# Cation transport regulator: what does this target ask of a binder?

The target is the cation transport regulator from *Paraburkholderia diazotrophica*.

Target sequence: MPYQTNEDLPASVRDHLPSHAQDIYRAAFNHAFDAHASDPRREEAAHRIAWAAVKRSYDKEGETWVRKS

Starting binder, the first template: MLSYEIIKILLRIIIAIIKELLKSDSKEAKRAIRRLVRIARRLIRYAYMNYADIDDELEELIDELNELEDKAEARQ

Predicted structure:
Amino acid sequence: MPYQTNEDLPASVRDHLPSHAQDIYRAAFNHAFDAHASDPRREEAAHRIAWAAVKRSYDKEGETWVRKS
Amino acid sequence: MLSYEIIKILLRIIIAIIKELLKSDSKEAKRAIRRLVRIARRLIRYAYMNYADIDDELEELIDELNELEDKAEARQ
């Protein structure tokens, strides 16, 4: 299910990622979810793609996510 | 609440059982595999909805589950 605002994101994302990382997650998730419309695993794939997109710009350092320099 | 480490352990157990069931062509084995895949998918969804520290091990378990599901479906 596509996420229309960051407040719609899963608690794992909403509660732990900074706002810009949430923007990245939501955009990547929604794009992947729409692109894989015929895939019965589309939601799982979209989560995987969204986390990969976040990890390109952010690292988890302890309990926080920090933008890569 | 299931811890992230317990989810990964359960997925490993489910995968091991599916591998054993794939040695049989019986309708019972096929039904059992479908049930186990359903349980595994629910655990994976739970992990994504509750944990922000998704790691390479979970990704590898998902890839393995997908391969096993594809193998099971190809035998239809």

Every structure and every binding effect described here is inferred by computation, not observed in an experiment.

## Tyrosine 48 to lysine, aspartate 53 to tyrosine

What happens when the binder takes two mutations together, tyrosine 48 to lysine in helix 2 and aspartate 53 to tyrosine in the loop after it?

The variant is far less likely to bind, by the model, so the template stays. In the template, Tyr48 lies against the target's His47, Arg48 and Trp51, and its backbone hydrogen-bonds to Ser12, while Asp53 only grazes Lys60. The variant has no dependable modelled position, so its new contacts can't be read. Lysine lacks tyrosine's aromatic ring and brings positive charge near Arg48, which may hurt, but the pair can't be separated.

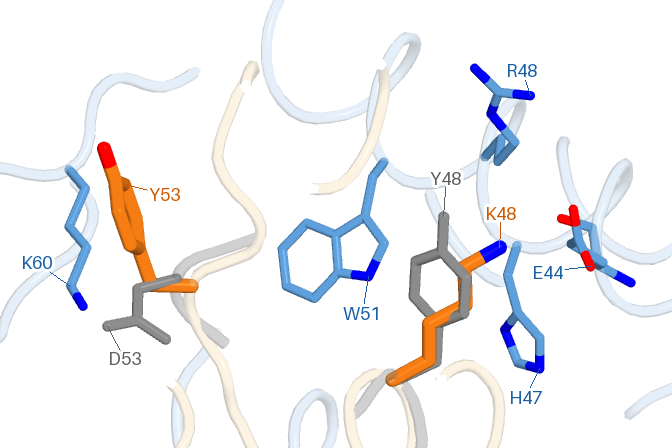
Tyrosine 48 to lysine and aspartate 53 to tyrosine, laid onto the earlier design's pose: old side chains gray, new ones orange, and the target's Glu44, His47, Arg48, Trp51 and Lys60 blue. Dashes in these pictures mark polar contacts in a single prediction; some don't hold up in repeat predictions, and the text doesn't count them.

## Isoleucine 62 to serine, asparagine 66 to leucine

Both residues sit in helix 3. How does the template fare with isoleucine 62 to serine and asparagine 66 to leucine?

It becomes a poorer predicted binder, and the mutations are dropped. Ile62 rests on the target's Glu44 and Arg48, and Asn66 on its Arg41. The model gives no trustworthy placement for the variant. Serine is much smaller than isoleucine and may cover less of the target, though leucine 66 could share the blame.

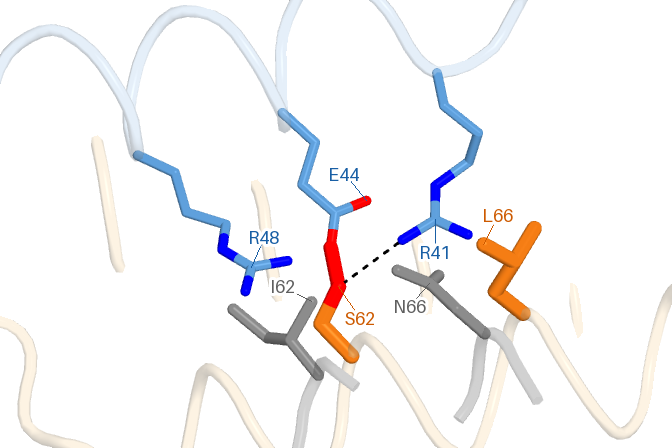
Isoleucine 62 to serine and asparagine 66 to leucine, with the target's Arg41, Glu44 and Arg48.

## Serine 24 to aspartate

Does a negative charge matter at position 24, in a loop, when serine 24 is mutated to aspartate?

Predicted affinity is about the same, and the template is kept. Neither side chain has a lasting contact with the target, so the added charge probably has little there to act on.

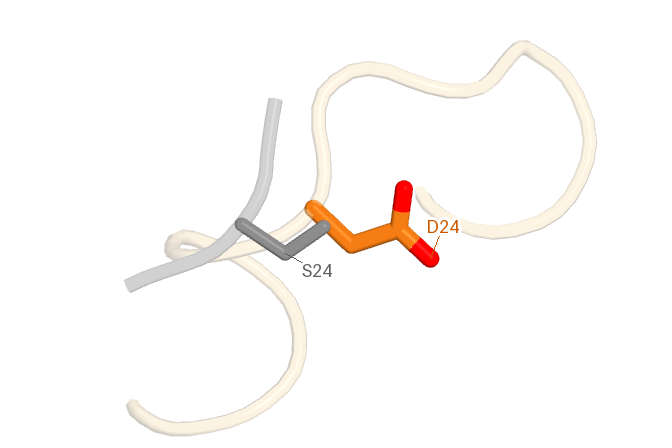
Serine 24 to aspartate, with no target residue close enough to be drawn.

## Tyrosine 51 to histidine, aspartate 70 to glutamate

This round pairs a loop mutation, tyrosine 51 to histidine, with a helix 3 mutation, aspartate 70 to glutamate. Where does the pair rank?

It ranks far higher, and both mutations enter the template. The contacts don't explain why. His51 touches the target's Ser12 and Trp51 as lightly as Tyr51 did, and Glu70 lacks the salt bridge that Asp70 made with the target's Arg41. Elsewhere, the backbone of Ala52 gains a hydrogen bond to Trp65, but Met49 loses one with Ser12, and Ile62 and Asn66 lose their packing on Glu44 and Arg41. This round alone can't say which mutation helps.

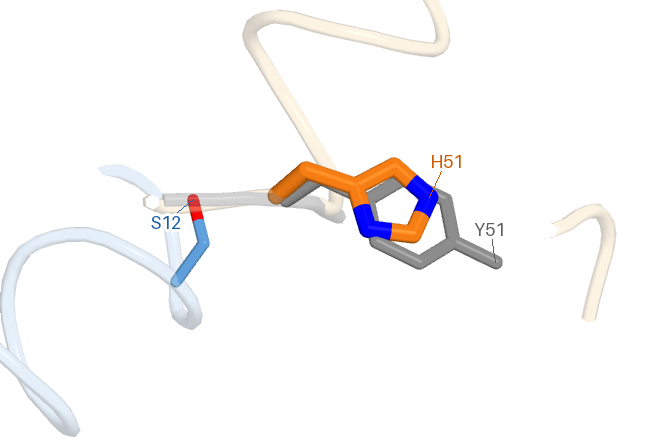
Tyrosine 51 to histidine, with the target's Ser12.

## Isoleucine 54 to proline, glutamate 69 to proline

Can the new template take two prolines, isoleucine 54 to proline in the loop and glutamate 69 to proline in helix 3?

Predicted affinity decreases sharply, and neither is kept. Pro54 holds on to what Ile54 had: packing on the target's Trp51 and a backbone hydrogen bond to Lys55. Pro69, however, loses Glu69's salt bridge with the target's Arg41. Asp53 gains salt bridges with Lys55 and Lys60, while Ala52 loses its bond to Trp65. Proline has no charge to offer Arg41 and tends to disturb helices, a likely but unisolated cause.

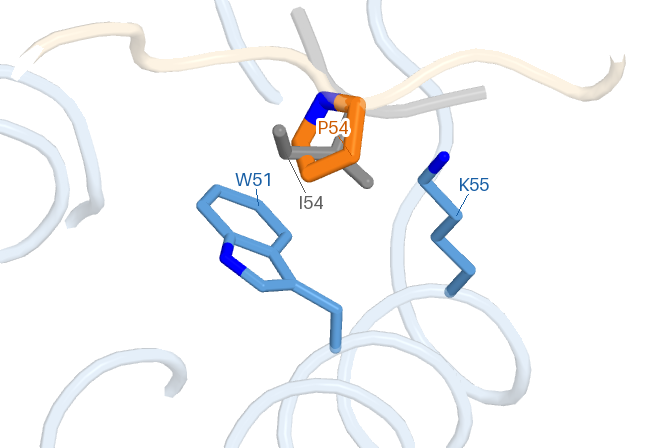
Isoleucine 54 to proline, with the target's Trp51 and Lys55.

## Glutamate 70 to aspartate

What if only one half of the earlier pair is undone, glutamate 70 to aspartate, with histidine 51 left in place?

The variant is predicted to bind worse, so Glu70 stays. Yet on paper it gains contacts: Asp70 regains a salt bridge with the target's Arg41, and Asn66 adds a hydrogen bond to the same residue. Glu70 makes no lasting contact at all. The contacts therefore don't account for the result, but the round does show that, beside His51, the model prefers glutamate here.

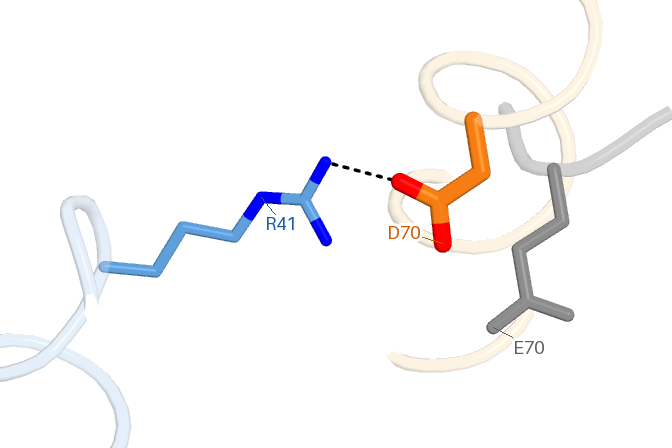
Glutamate 70 to aspartate, with the target's Arg41.

## Arginine 45 to methionine, aspartate 56 to tryptophan

Helix 2 now receives arginine 45 to methionine, and the start of helix 3 aspartate 56 to tryptophan. Better or worse?

Much worse, by the model's prediction, and the template is unchanged. Arg45 packs against the target's Glu43 and forms a salt bridge with it. Met45 spreads over Glu43, Glu44 and His47 but carries no charge to pair with the acids, which may be the cost. Asp56 only brushes Lys55, and Trp56 finds no lasting contact. Either mutation could be responsible.

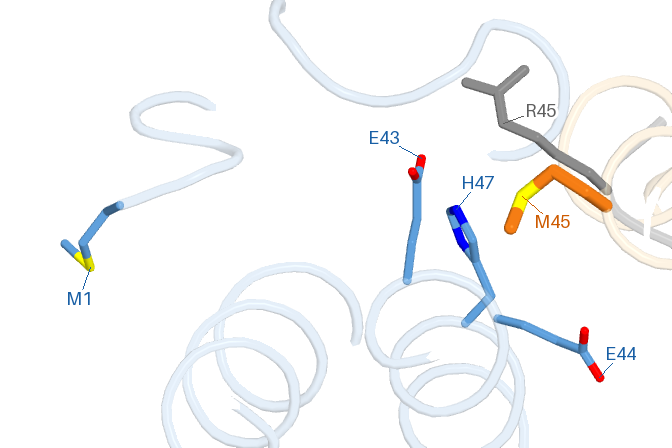
Arginine 45 to methionine, with the target's Met1, Glu43, Glu44 and His47.

## Arginine 41 to glutamate, arginine 45 to asparagine

How does helix 2 cope with arginine 41 to glutamate and arginine 45 to asparagine at once?

The double variant is a far poorer predicted binder and is set aside. The binder's Arg41 lies against the target's own Arg41, a like charge, but also forms a salt bridge with Glu44. Arg45 pairs with Glu43. The variant's pose is too uncertain to interpret. Swapping two positive charges for one negative and one neutral side chain probably suits these acids badly, with the shares unknown.

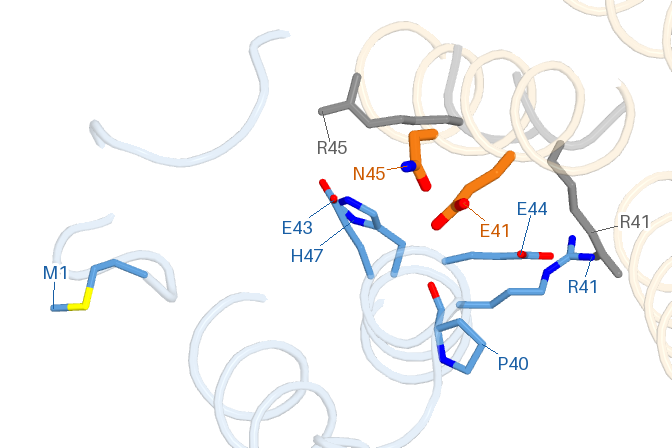
Arginine 41 to glutamate and arginine 45 to asparagine, with the target's Met1, Pro40, Arg41, Glu43, Glu44 and His47.

## Glutamate 59 to aspartate

In helix 3, glutamate 59 to aspartate keeps the charge and shortens the side chain. Does that change the prediction?

Yes: the variant is far more likely to bind, by the model, and becomes the new template. Glu59 already packs on the target's Arg48 and forms a salt bridge with it. Asp59 keeps both and adds a hydrogen bond from its backbone to Arg48. The shorter side chain may allow a closer fit.

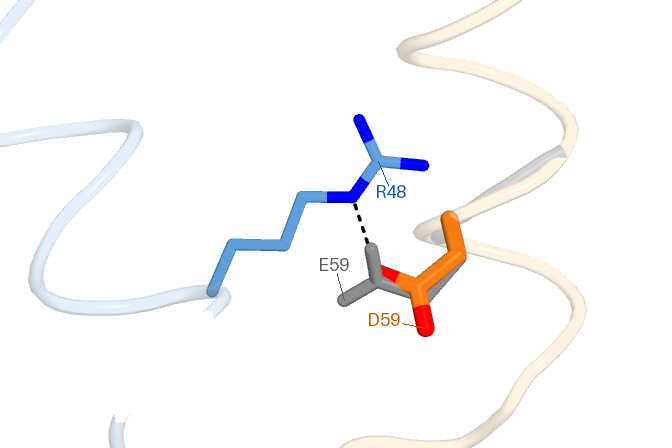
Glutamate 59 to aspartate, with the target's Arg48.

## Alanine 52 to leucine

Is there room for a larger nonpolar side chain in the loop, with alanine 52 to leucine?

The model says no: predicted affinity falls steeply, and alanine stays. Ala52 packs on the target's Ser12, His16 and Trp51, and its backbone bonds to Trp65. Leu52 keeps that packing and adds Leu17, but loses the backbone bond. Nearby, His51 loses its backbone bond to Ser12, Asp53 its packing on Lys60, and Asp56 its salt bridge with Lys55. Leucine's bulk may push the loop out of place.

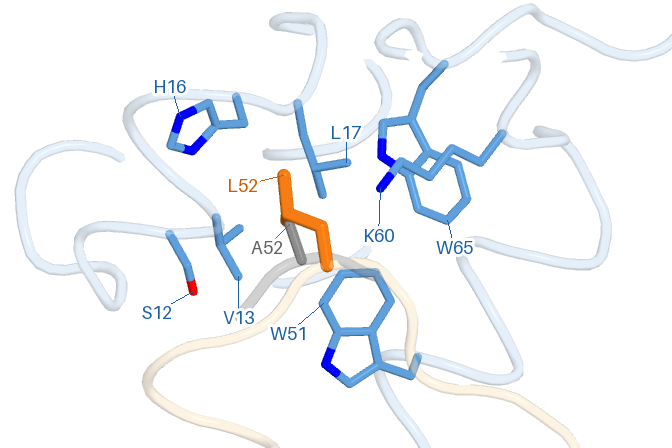
Alanine 52 to leucine, with the target's Ser12, Val13, His16, Leu17, Trp51, Lys60 and Trp65.

## Alanine 52 to arginine, asparagine 66 to glutamate

What does the model make of alanine 52 to arginine combined with asparagine 66 to glutamate in helix 3?

The pair ranks far lower, and the template stands. Ala52 has the contacts just described, whereas Asn66 merely skims the target's Arg48. No reliable arrangement emerges for the variant. Arginine is far larger than alanine and charged, a plausible problem in a close-packed spot, though Glu66 isn't cleared.

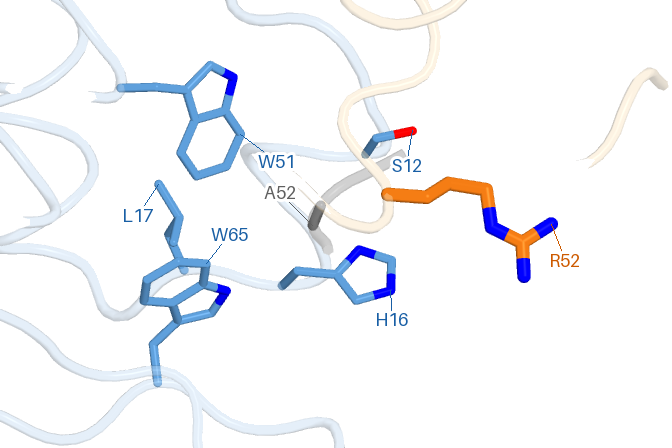
Alanine 52 to arginine, with the target's Ser12, His16, Leu17, Trp51 and Trp65.

## Aspartate 56 to glutamine, aspartate 59 to asparagine

Helix 3 loses two negative charges through aspartate 56 to glutamine and aspartate 59 to asparagine. What follows?

Hardly any change: the variant is predicted to bind about as well, and the template is retained. Gln56 gives up Asp56's salt bridge with Lys55. Asn59 gives up the one with Arg48 but still packs on that residue and hydrogen-bonds to it. Tyr48 gains a backbone bond to Ser12, while His51, Ala52 and Asp53 lose contacts. Polarity and small size at position 59 may matter more than charge.

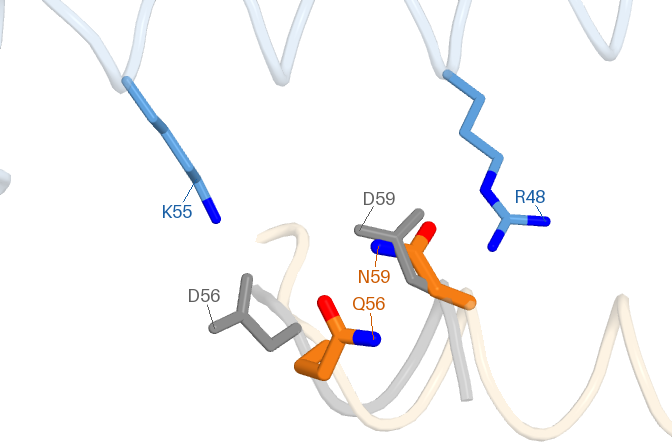
Aspartate 59 to asparagine and aspartate 56 to glutamine, with the target's Arg48 and Lys55.

## Arginine 41 to asparagine

With everything else left alone, how does arginine 41 to asparagine perform?

It is a much worse predicted binder, and arginine remains. Arg41 supplies the salt bridge with the target's Glu44 and packs on the target's Arg41. The variant can't be placed with confidence. Asparagine is shorter and uncharged, so it can't replace that salt bridge, a likely reason for the drop.

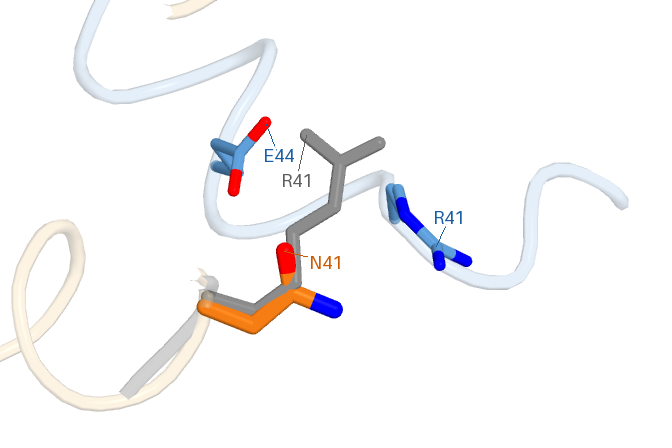
Arginine 41 to asparagine, laid onto the earlier design's pose, with the target's Arg41 and Glu44.

## Histidine 51 to valine

Does the loop need histidine here, or will histidine 51 to valine do?

Valine makes the design far less likely to bind, by the model, so histidine is kept. The backbone of His51 hydrogen-bonds to the target's Ser12; Val51 only skims Ser12 and Trp51. Tyr48 picks up a backbone bond to Ser12, but Ala52 loses its packing on Trp51 and its bond to Trp65, and Asp56 its salt bridge with Lys55. Valine is neither polar nor aromatic, and may settle the loop differently.

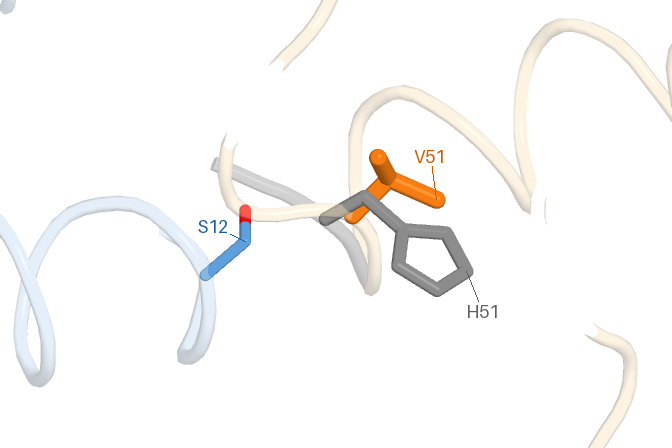
Histidine 51 to valine, with the target's Ser12.

## Alanine 52 to lysine, isoleucine 54 to valine

Two loop mutations come together, alanine 52 to lysine and isoleucine 54 to valine. How do they rank?

Far below the template, which carries on unchanged. Lys52 gains a salt bridge with the target's Glu63 and still packs on His16, but loses Ser12, Trp51 and the backbone bond to Trp65. Val54 packs on Trp51 without Ile54's backbone bond to Lys55. One new salt bridge apparently doesn't repay these losses, whichever mutation causes them.

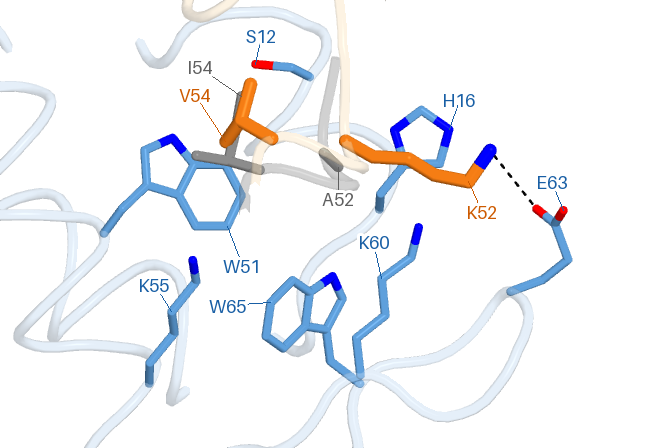
Alanine 52 to lysine and isoleucine 54 to valine, with the target's Ser12, His16, Trp51, Lys55, Lys60, Glu63 and Trp65.

## Methionine 49 to glutamate

Near the end of helix 2, what does methionine 49 to glutamate do?

Predicted affinity drops heavily, and methionine stays. Met49 packs on the target's Pro10 and its backbone bonds to Ser12. Glu49 loses both and sits near Glu43, where like charges repel, a probable cause. Arg45 also loses its packing on Glu43.

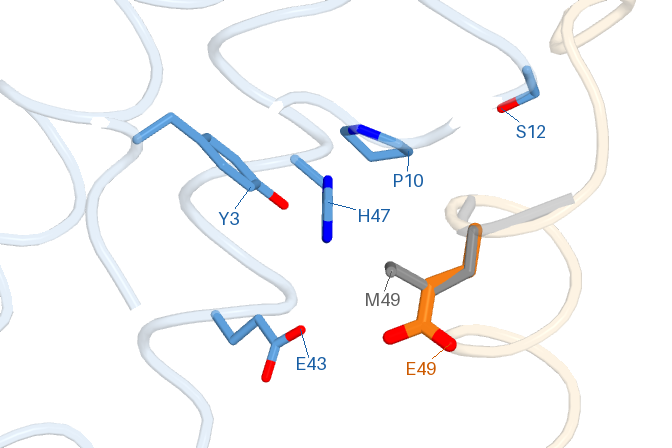
Methionine 49 to glutamate, with the target's Tyr3, Pro10, Ser12, Glu43 and His47.

## Arginine 41 to glycine, aspartate 55 to glutamate

What becomes of the template with arginine 41 to glycine in helix 2 and aspartate 55 to glutamate in the loop?

It turns into a far poorer predicted binder, and both mutations are rejected. Glycine has no side chain to reach the target's Glu44, while Asp55 barely meets Lys55 to begin with. The modelled pose is again unreliable. Losing Arg41 is the likelier cause, since asparagine there did badly by itself.

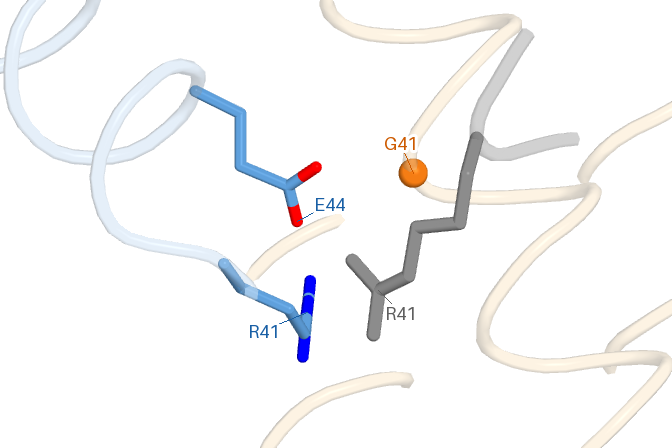
Arginine 41 to glycine, with the target's Arg41 and Glu44.

## Isoleucine 62 to glutamine

Can a polar side chain stand in helix 3, with isoleucine 62 to glutamine?

It can, with about the same predicted affinity, though the template is not replaced. Ile62 packs on the target's Arg48; Gln62 instead packs on Glu44 and hydrogen-bonds to it. Asp59 loses its backbone bond to Arg48. Gain and loss may roughly cancel.

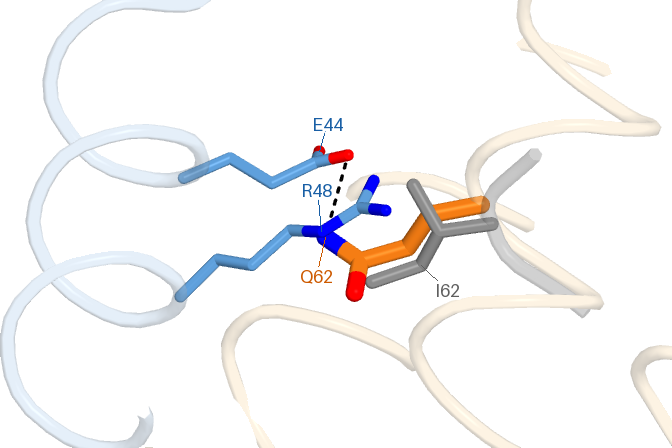
Isoleucine 62 to glutamine, with the target's Glu44 and Arg48.

## The design that results

The best design is the template carrying histidine 51, aspartate 59 and glutamate 70. It ranks far higher than the starting binder.

Final binder: MLSYEIIKILLRIIIAIIKELLKSDSKEAKRAIRRLVRIARRLIRYAYMNHADIDDELDELIDELNELEEKAEARQ

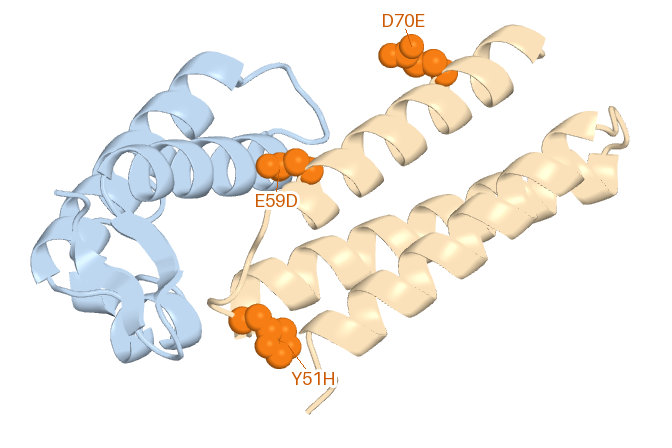
The whole final complex, target pale blue and binder pale orange, with the side chains that differ from the start as orange spheres.

## What this target wants from a binder

The predictions favor positive charge on helix 2 facing the target's Glu43 and Glu44. Arg41 is the firmest case, since asparagine alone is enough to spoil it. Arg45 looks similar, but was only changed alongside other residues. Position 49 favors nonpolar methionine over glutamate, and an aromatic residue at 48 seems wise, though that was tested only in a pair.

In the loop, position 52 favors small alanine beside Ser12, His16 and Trp51: leucine fails alone, and arginine and lysine fail in pairs. Histidine 51 is preferred to valine, but its advantage over tyrosine was never isolated. Isoleucine 54 is the cautious choice, as proline and valine appear only in losing pairs.

On helix 3, a short polar side chain at 59 suits Arg48: aspartate beats glutamate, and asparagine holds level when paired with glutamine 56. Position 62 accepts isoleucine or glutamine, while serine remains doubtful. Glutamate 70 is favored over aspartate for reasons the contacts don't reveal, a reminder that more salt bridges need not mean a better prediction.

What to avoid, then, is acid facing Glu43, bulk at position 52 and the loss of Arg41.